Substitutions in a nanobody against a PqqD family protein

The target was a PqqD family protein from a Gemmatimonadales bacterium, possibly a single domain of it.

Target sequence: MSIRYRRNPDIEGSPMLEEMILLNPSSKQFCVLNETSSVLWDRLANPCTVDELADELCKSFEGADLATAKQDVERVLDEFQRLELVAEAP

Starting nanobody: QVQLQESGGGLVQAGGSLRLSCAGSGRGVDFFVMAWFRQAPGKEREFVSSIKWETGYTVYRDSVKGRFTIARDNAANAVYLQMNSLKPEDTAVYYCAAVEGHQMESYWGQGTQVTVSS

Folding the sequences together gives this model.
């Protein structure tokens, strides 16, 4: 069964052109998401799997290879979890 | 390792102005976004303003728009926050924060106290 990820609902976000500024009010951490991480953040408004996130990157960026996209998603999710921006959904 | 140092805080009467500075030190500084946050005692830290280093694009909290201006000085590796028309509710410790090299995680200065008296 594939693991689903979802946003921490307490995170406040503000767009900055193609980037996002995120604030975790509990940890007081300020984070900046680049264009790729912002696409993933937007999709994570609803719980989704690594494969669904990789598909989203391939739709959003021309020439994106699915295997490479999946690796990028896994790297970004690891960072998101470390920063308490997302968690595994039940 | 880049370090951030805030300065320019102090005591000012309502309606007055202050200019905060935040300087980064270290060789190879590569700022992506710099920002100001503030925290009053017993309250959560809140966003005040940010600037995208390469373009100068700025974002402001609604309650400070028109009163505060963020600016950067590329040569000095510094940002400034010009705070005009100060109100008692602007009283807080003001923190500078930065993100480098398209990294996601930020780091912070030690903070500078701003106190606005009635």

Numbering runs sequentially along each chain, without antibody conventions. The target's site comprised strands and loops between E12 and N34, including hydrophobic M16, F30 and V32, and a helical patch of E79, F80, R82 and L83. The nanobody initially covered the strands with its three binding loops (CDRs) and some framework, while CDR3 also reached the helix.

Structures and binding changes alike were computed, with a model judging predicted interfaces, and nothing was measured. Each candidate was made from the reference, the best design so far, and replaced it only by improving on it.

The first candidate carried V59N in CDR2 and S106W in CDR3, and the modelled interface deteriorated. The nanobody's V59 had rested against target M16, while S106 had hydrogen-bonded to the backbone of target F30. No reliable pose emerged, so lost hydrophobic contact and excess bulk were only possible explanations.

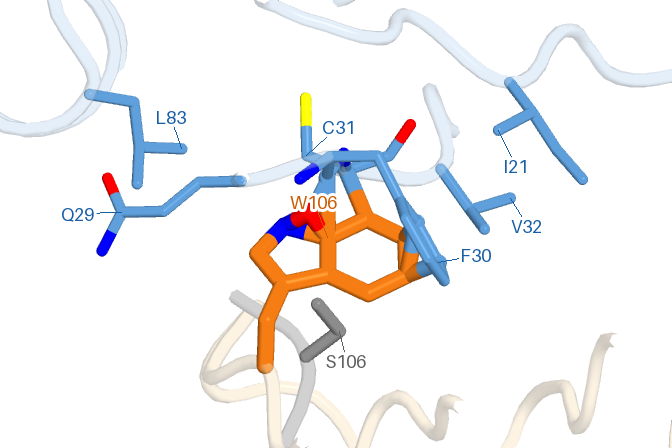
S106W near target Q29, F30 and C31, with the old side chain gray, the new one orange and target residues blue. The close-ups each come from a single predicted structure, whose polar contacts are dashed; only those that persist from model to model count as bonds in the text.

With V33R in CDR1 and E105I in CDR3, the modelled interface worsened. The valine had touched target M16, F30 and V32, and the glutamate had formed a salt bridge with target R82. The model could not place this candidate with confidence, but charge beside a hydrophobic patch and a missing ion pair were both plausible costs.

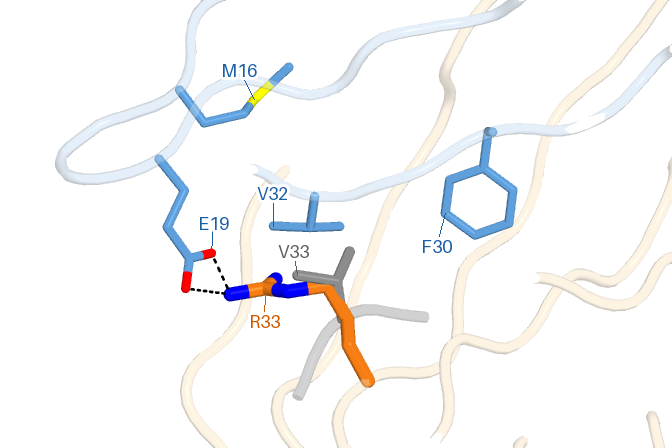
V33R with target M16, E19, F30 and V32.

Combining V33P, V99T and S106L also made the modelled interface deteriorate. All three original residues had contacted target F30. Proline restricts the backbone, threonine adds polarity and leucine lacks serine's hydroxyl, but the pose was too uncertain to assign blame.

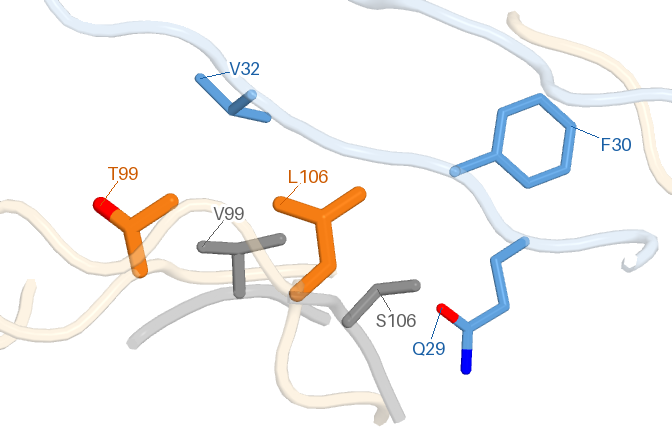
S106L and V99T near target Q29, F30 and V32.

The CDR3 substitutions H102Y and E105D improved the modelled interface greatly, giving a new reference. The histidine had made no lasting contact, whereas tyrosine hydrogen-bonded to target E19 and lay against E19, V32, L33 and N34. The shorter aspartate kept the salt bridge to target R82.

Other contacts shifted too. The nanobody's Q103 gained backbone pairing with target V32, previously supplied by M104, suggesting that the loop had reseated. Framework F47 and R61 gained target S14 and E12 respectively, while F32, V33 and V99 each lost some packing. Neither substitution could take sole credit.

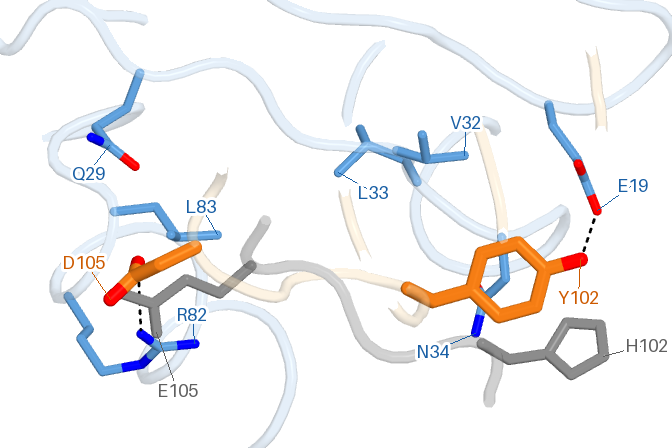
E105D and H102Y among target E19, V32, L33, N34 and R82.

Next came D30N, G101T and M104S, and the modelled interface improved, so all three were carried forward. Nanobody positions 30 and 101 had no persistent target contact before or after. M104 by now only grazed the target, as did its serine replacement, so the contacts left the gain unexplained.

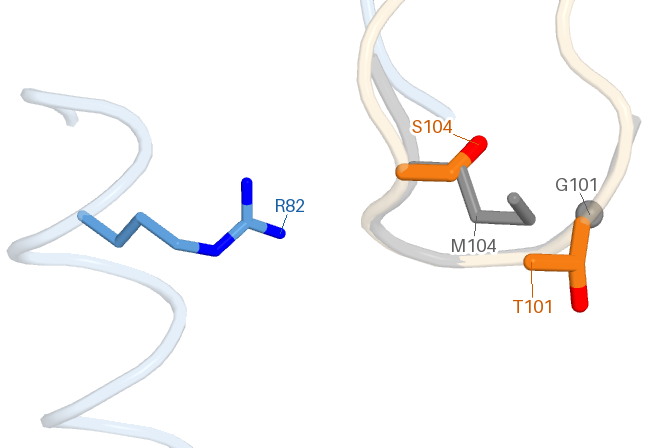
M104S and G101T with target R82.

Under Y57K, Y102M and S104R, the modelled interface deteriorated sharply. The two tyrosines had covered target M16 and L17 and the patch around E19, respectively. No dependable pose was found. Losing both rings may have mattered, as may putting arginine near the like-charged target R82.

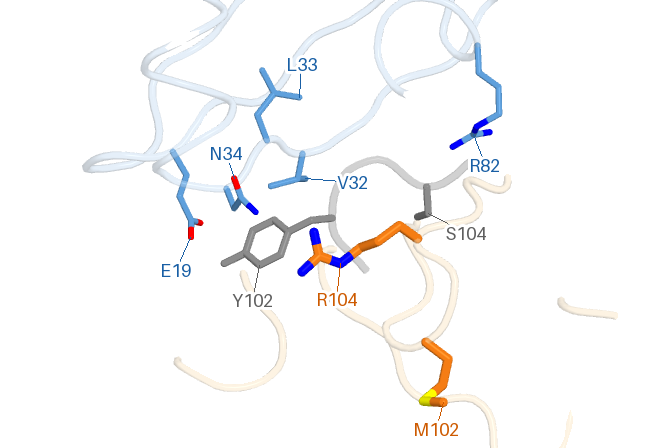
Y102M and S104R, overlaid on the earlier design's pose, near target E19, V32, N34 and R82.

F32V with S106L left the modelled interface much poorer. The nanobody's F32 had leaned on target V32, and its S106 had hydrogen-bonded to target Q29 and the F30 backbone. Leucine cannot make side-chain hydrogen bonds, though with a second substitution and an unresolved pose this remained a tentative cause.

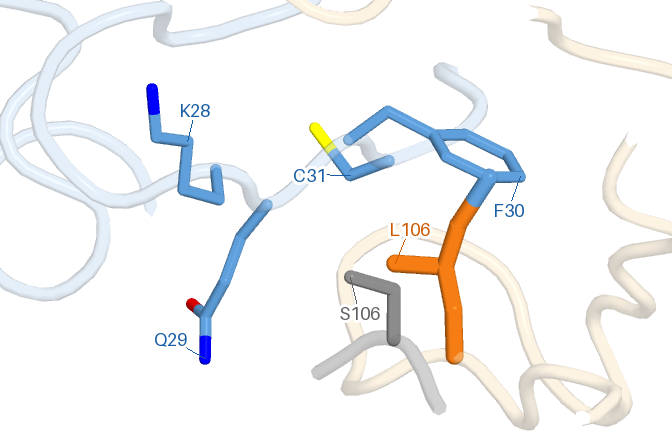
S106L beside target K28, Q29, F30 and C31.

The single substitution Q103L improved the modelled interface and entered the reference. Glutamine had touched target L33 and L83 and hydrogen-bonded to S37, E79 and the N34 backbone. Leucine gave up those side-chain bonds but packed against L33, E79, F80 and L83, retaining the backbone bonds to target V32 and R82. Filling this largely hydrophobic pocket between strand and helix apparently outweighed the polar contacts.

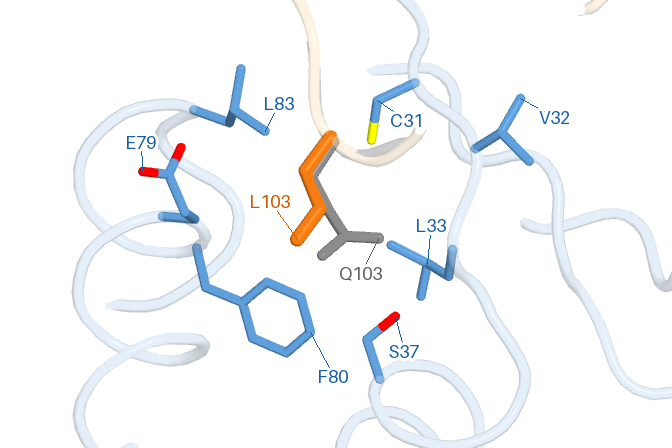
Q103L among target L33, S37, E79, F80 and L83.

After W53M, T101S and S104T, the modelled interface was essentially unchanged, and the reference stayed. Nanobody positions 53 and 101 lacked stable contacts either way, and threonine at 104 merely brushed target F30, C31 and R82, as serine had. These peripheral positions seemed tolerant.

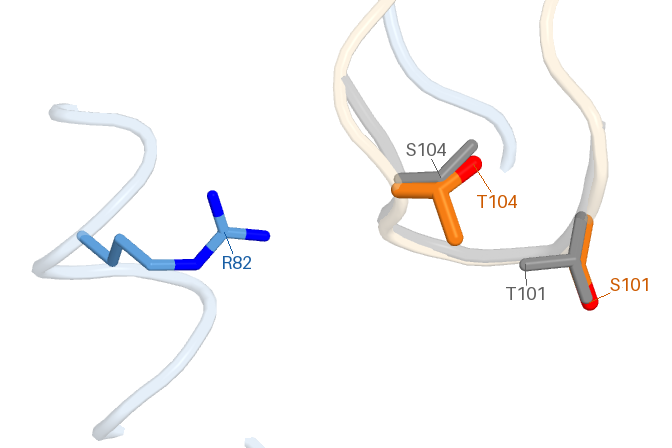
S104T and T101S with target R82.

Y102H, L103Q and D105E restored three starting residues, and the modelled interface deteriorated. Histidine kept the hydrogen bond to target E19 but lost L33. Glutamine regained its polar bonds at the expense of packing against the helix, and glutamate failed to hold the salt bridge with target R82. Any of these losses could have contributed.

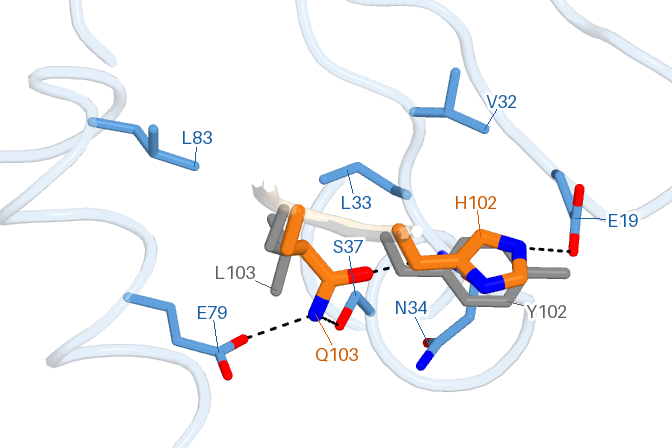
L103Q and Y102H near target E19, L33, N34, E79 and L83.

A large deterioration of the modelled interface followed E54A and L103I. Nanobody position 54 had no steady partner in either form. Isoleucine still touched target L33 and E79, but lost F80, L83 and the backbone bond to R82. Its branch close to the backbone probably fitted the pocket poorly, although E54A was not tested separately.

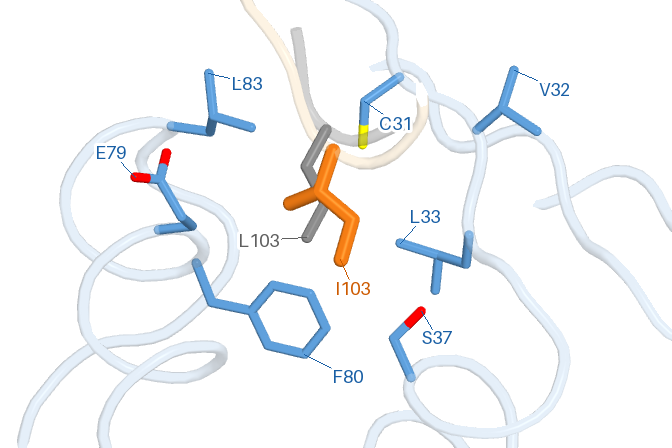
L103I with target L33, E79, F80 and L83.

On its own, Y57A made the modelled interface worse. The CDR2 tyrosine had covered target M16 and L17, and alanine reached neither. The nanobody's V33 picked up contact with M16, apparently too little to replace the ring.

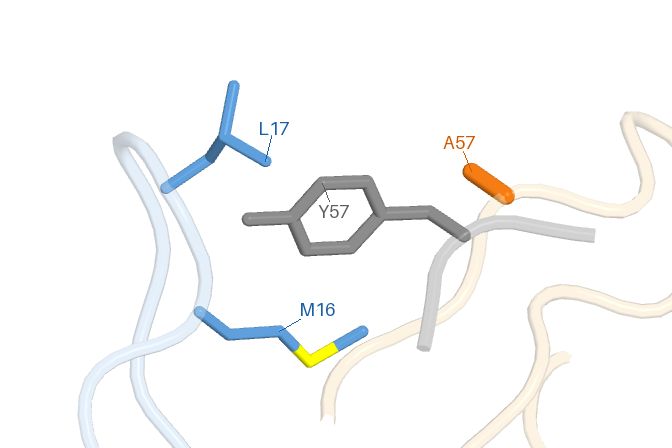
Y57A beside target M16 and L17.

L103M left the modelled interface about level, and leucine was retained. Methionine reproduced the packing on target L33, E79, F80 and L83 and both backbone bonds. Like leucine, it is unbranched next to the backbone, which supported the idea that the pocket selected for shape as well as hydrophobicity.

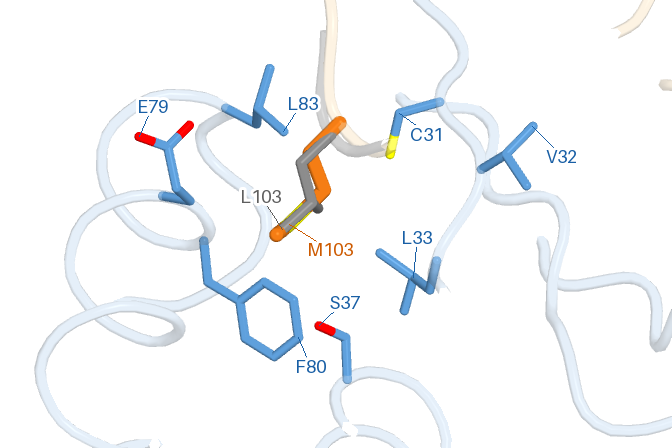
L103M among target L33, E79, F80 and L83.

When K52G, Y57F and S106R were combined, the modelled interface deteriorated severely. The lysine had lain on target M16 and paired with E19, neither of which glycine's absent side chain could do. Phenylalanine preserved a ring at 57, while arginine put bulk in the serine's place beside target Q29 and F30. Without a trustworthy pose, the effects could not be separated.

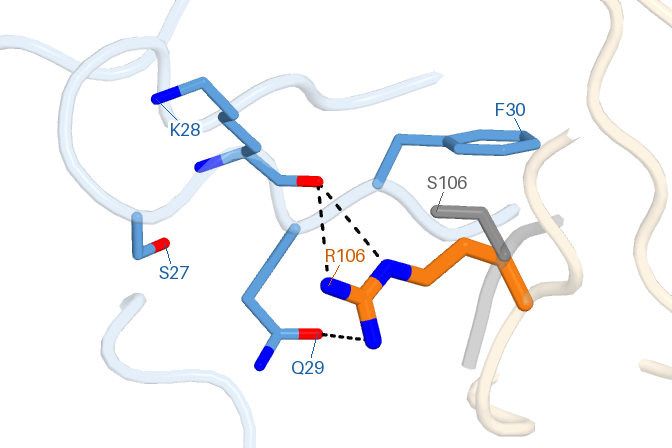
S106R near target S27, K28, Q29 and F30.

The CDR3 pair A98G and V99I made the modelled interface far worse. Glycine, like alanine, scarcely met target F30, while isoleucine kept valine's contact with F30 and added target V32. The contacts did not account for the decline, though glycine may have loosened the loop's base.

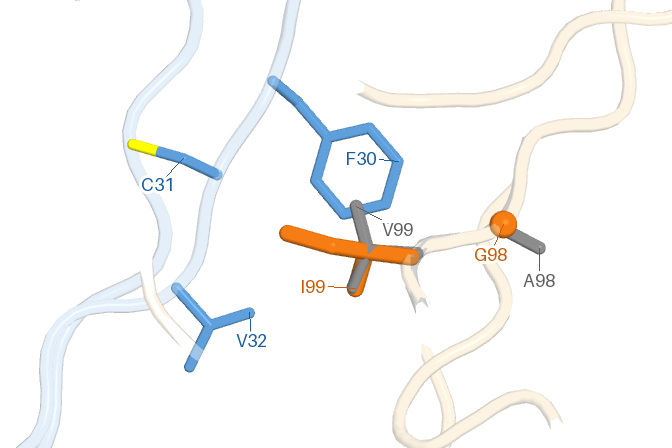
V99I and A98G with target F30, C31 and V32.

With Y102R alone, the modelled interface deteriorated markedly. Arginine turned the hydrogen bond with target E19 into a salt bridge and still touched V32 and N34, but lost the packing on E19 and L33. Complementary charge was seemingly a poor exchange for a broad aromatic face.

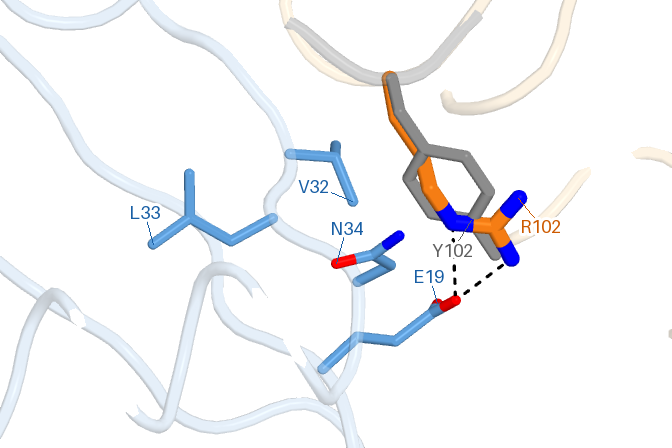
Y102R among target E19, V32, L33 and N34.

A35L and S50R produced a steep deterioration in the modelled interface. Both small residues had only skimmed the target. Leucine now met target I21 and F30, and arginine met M16 and paired with E19. However, the nanobody's F47, L103 and W108 lost packing on target S14, L33 and L23 respectively, suggesting that the added bulk had displaced established contacts.

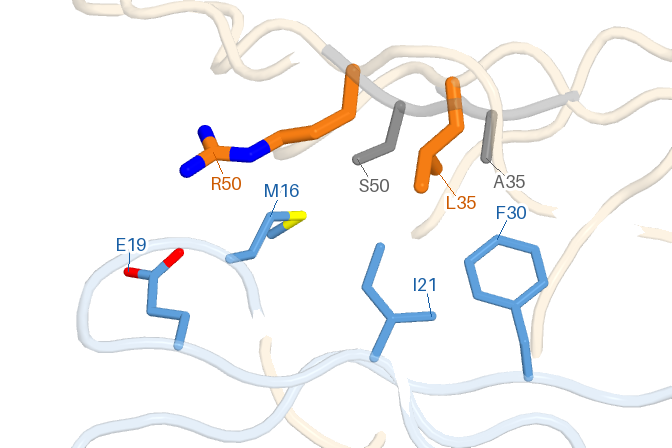
S50R and A35L near target M16, E19, I21 and F30.

For Y102F with S104A, the modelled interface deteriorated. Phenylalanine kept all of tyrosine's packing partners but could not hydrogen-bond to target E19. Alanine at 104 stayed as peripheral as serine, making the missing tyrosine hydroxyl the likelier, though unproven, cause.

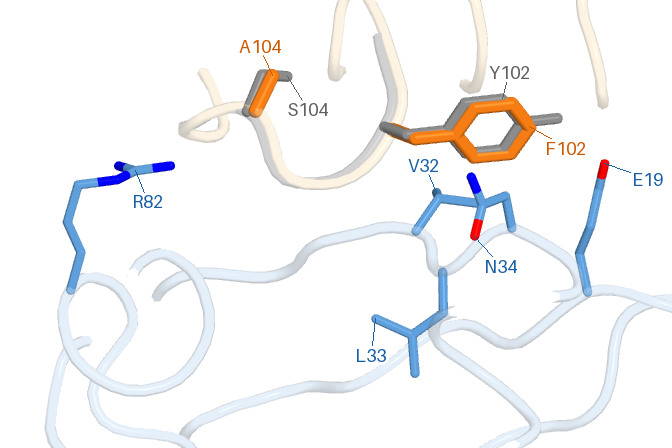
Y102F and S104A with target E19, V32, L33, N34 and R82.

The best design overall carried D30N, G101T, H102Y, Q103L, M104S and E105D. Its modelled interface was far better than the starting one and was predicted with confidence.

Final nanobody: QVQLQESGGGLVQAGGSLRLSCAGSGRGVNFFVMAWFRQAPGKEREFVSSIKWETGYTVYRDSVKGRFTIARDNAANAVYLQMNSLKPEDTAVYYCAAVETYLSDSYWGQGTQVTVSS

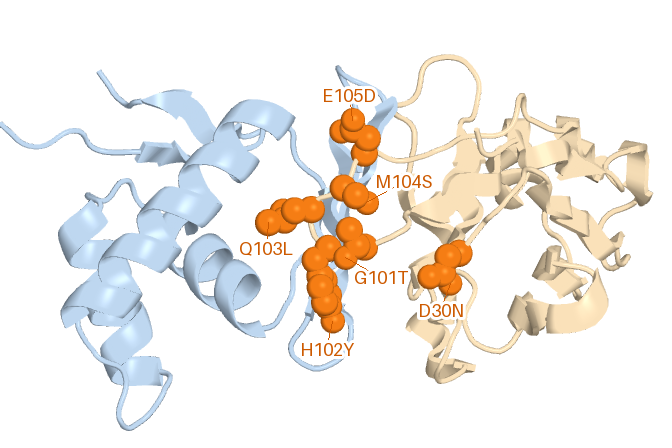
The whole final complex, with the target pale blue, the nanobody pale orange and side chains differing from the start as orange spheres.

The predictions favored an interface centered on CDR3. Position 102 was best served by tyrosine, combining a ring against target V32, L33 and N34 with a hydrogen bond to E19. Position 103 suited leucine or methionine, filling the pocket of target L33, F80 and L83 while its backbone paired with V32. Aspartate at 105 held target R82, and serine at 106 bonded to target Q29 and F30, although neither was tested alone. Around this core, the nanobody's Y57 covered target M16 and L17, K52 and R61 paired with target E19 and E12, and F37, V99 and W108 packed around target F30.

The predictions argued against arginine at 102, glutamine at 103 and alanine at 57. From combined substitutions, they more tentatively discouraged isoleucine at 103, bulk at 35, 50 or 106, and A98G with V99I. Added contacts or salt bridges brought no predicted benefit when existing packing was lost in exchange.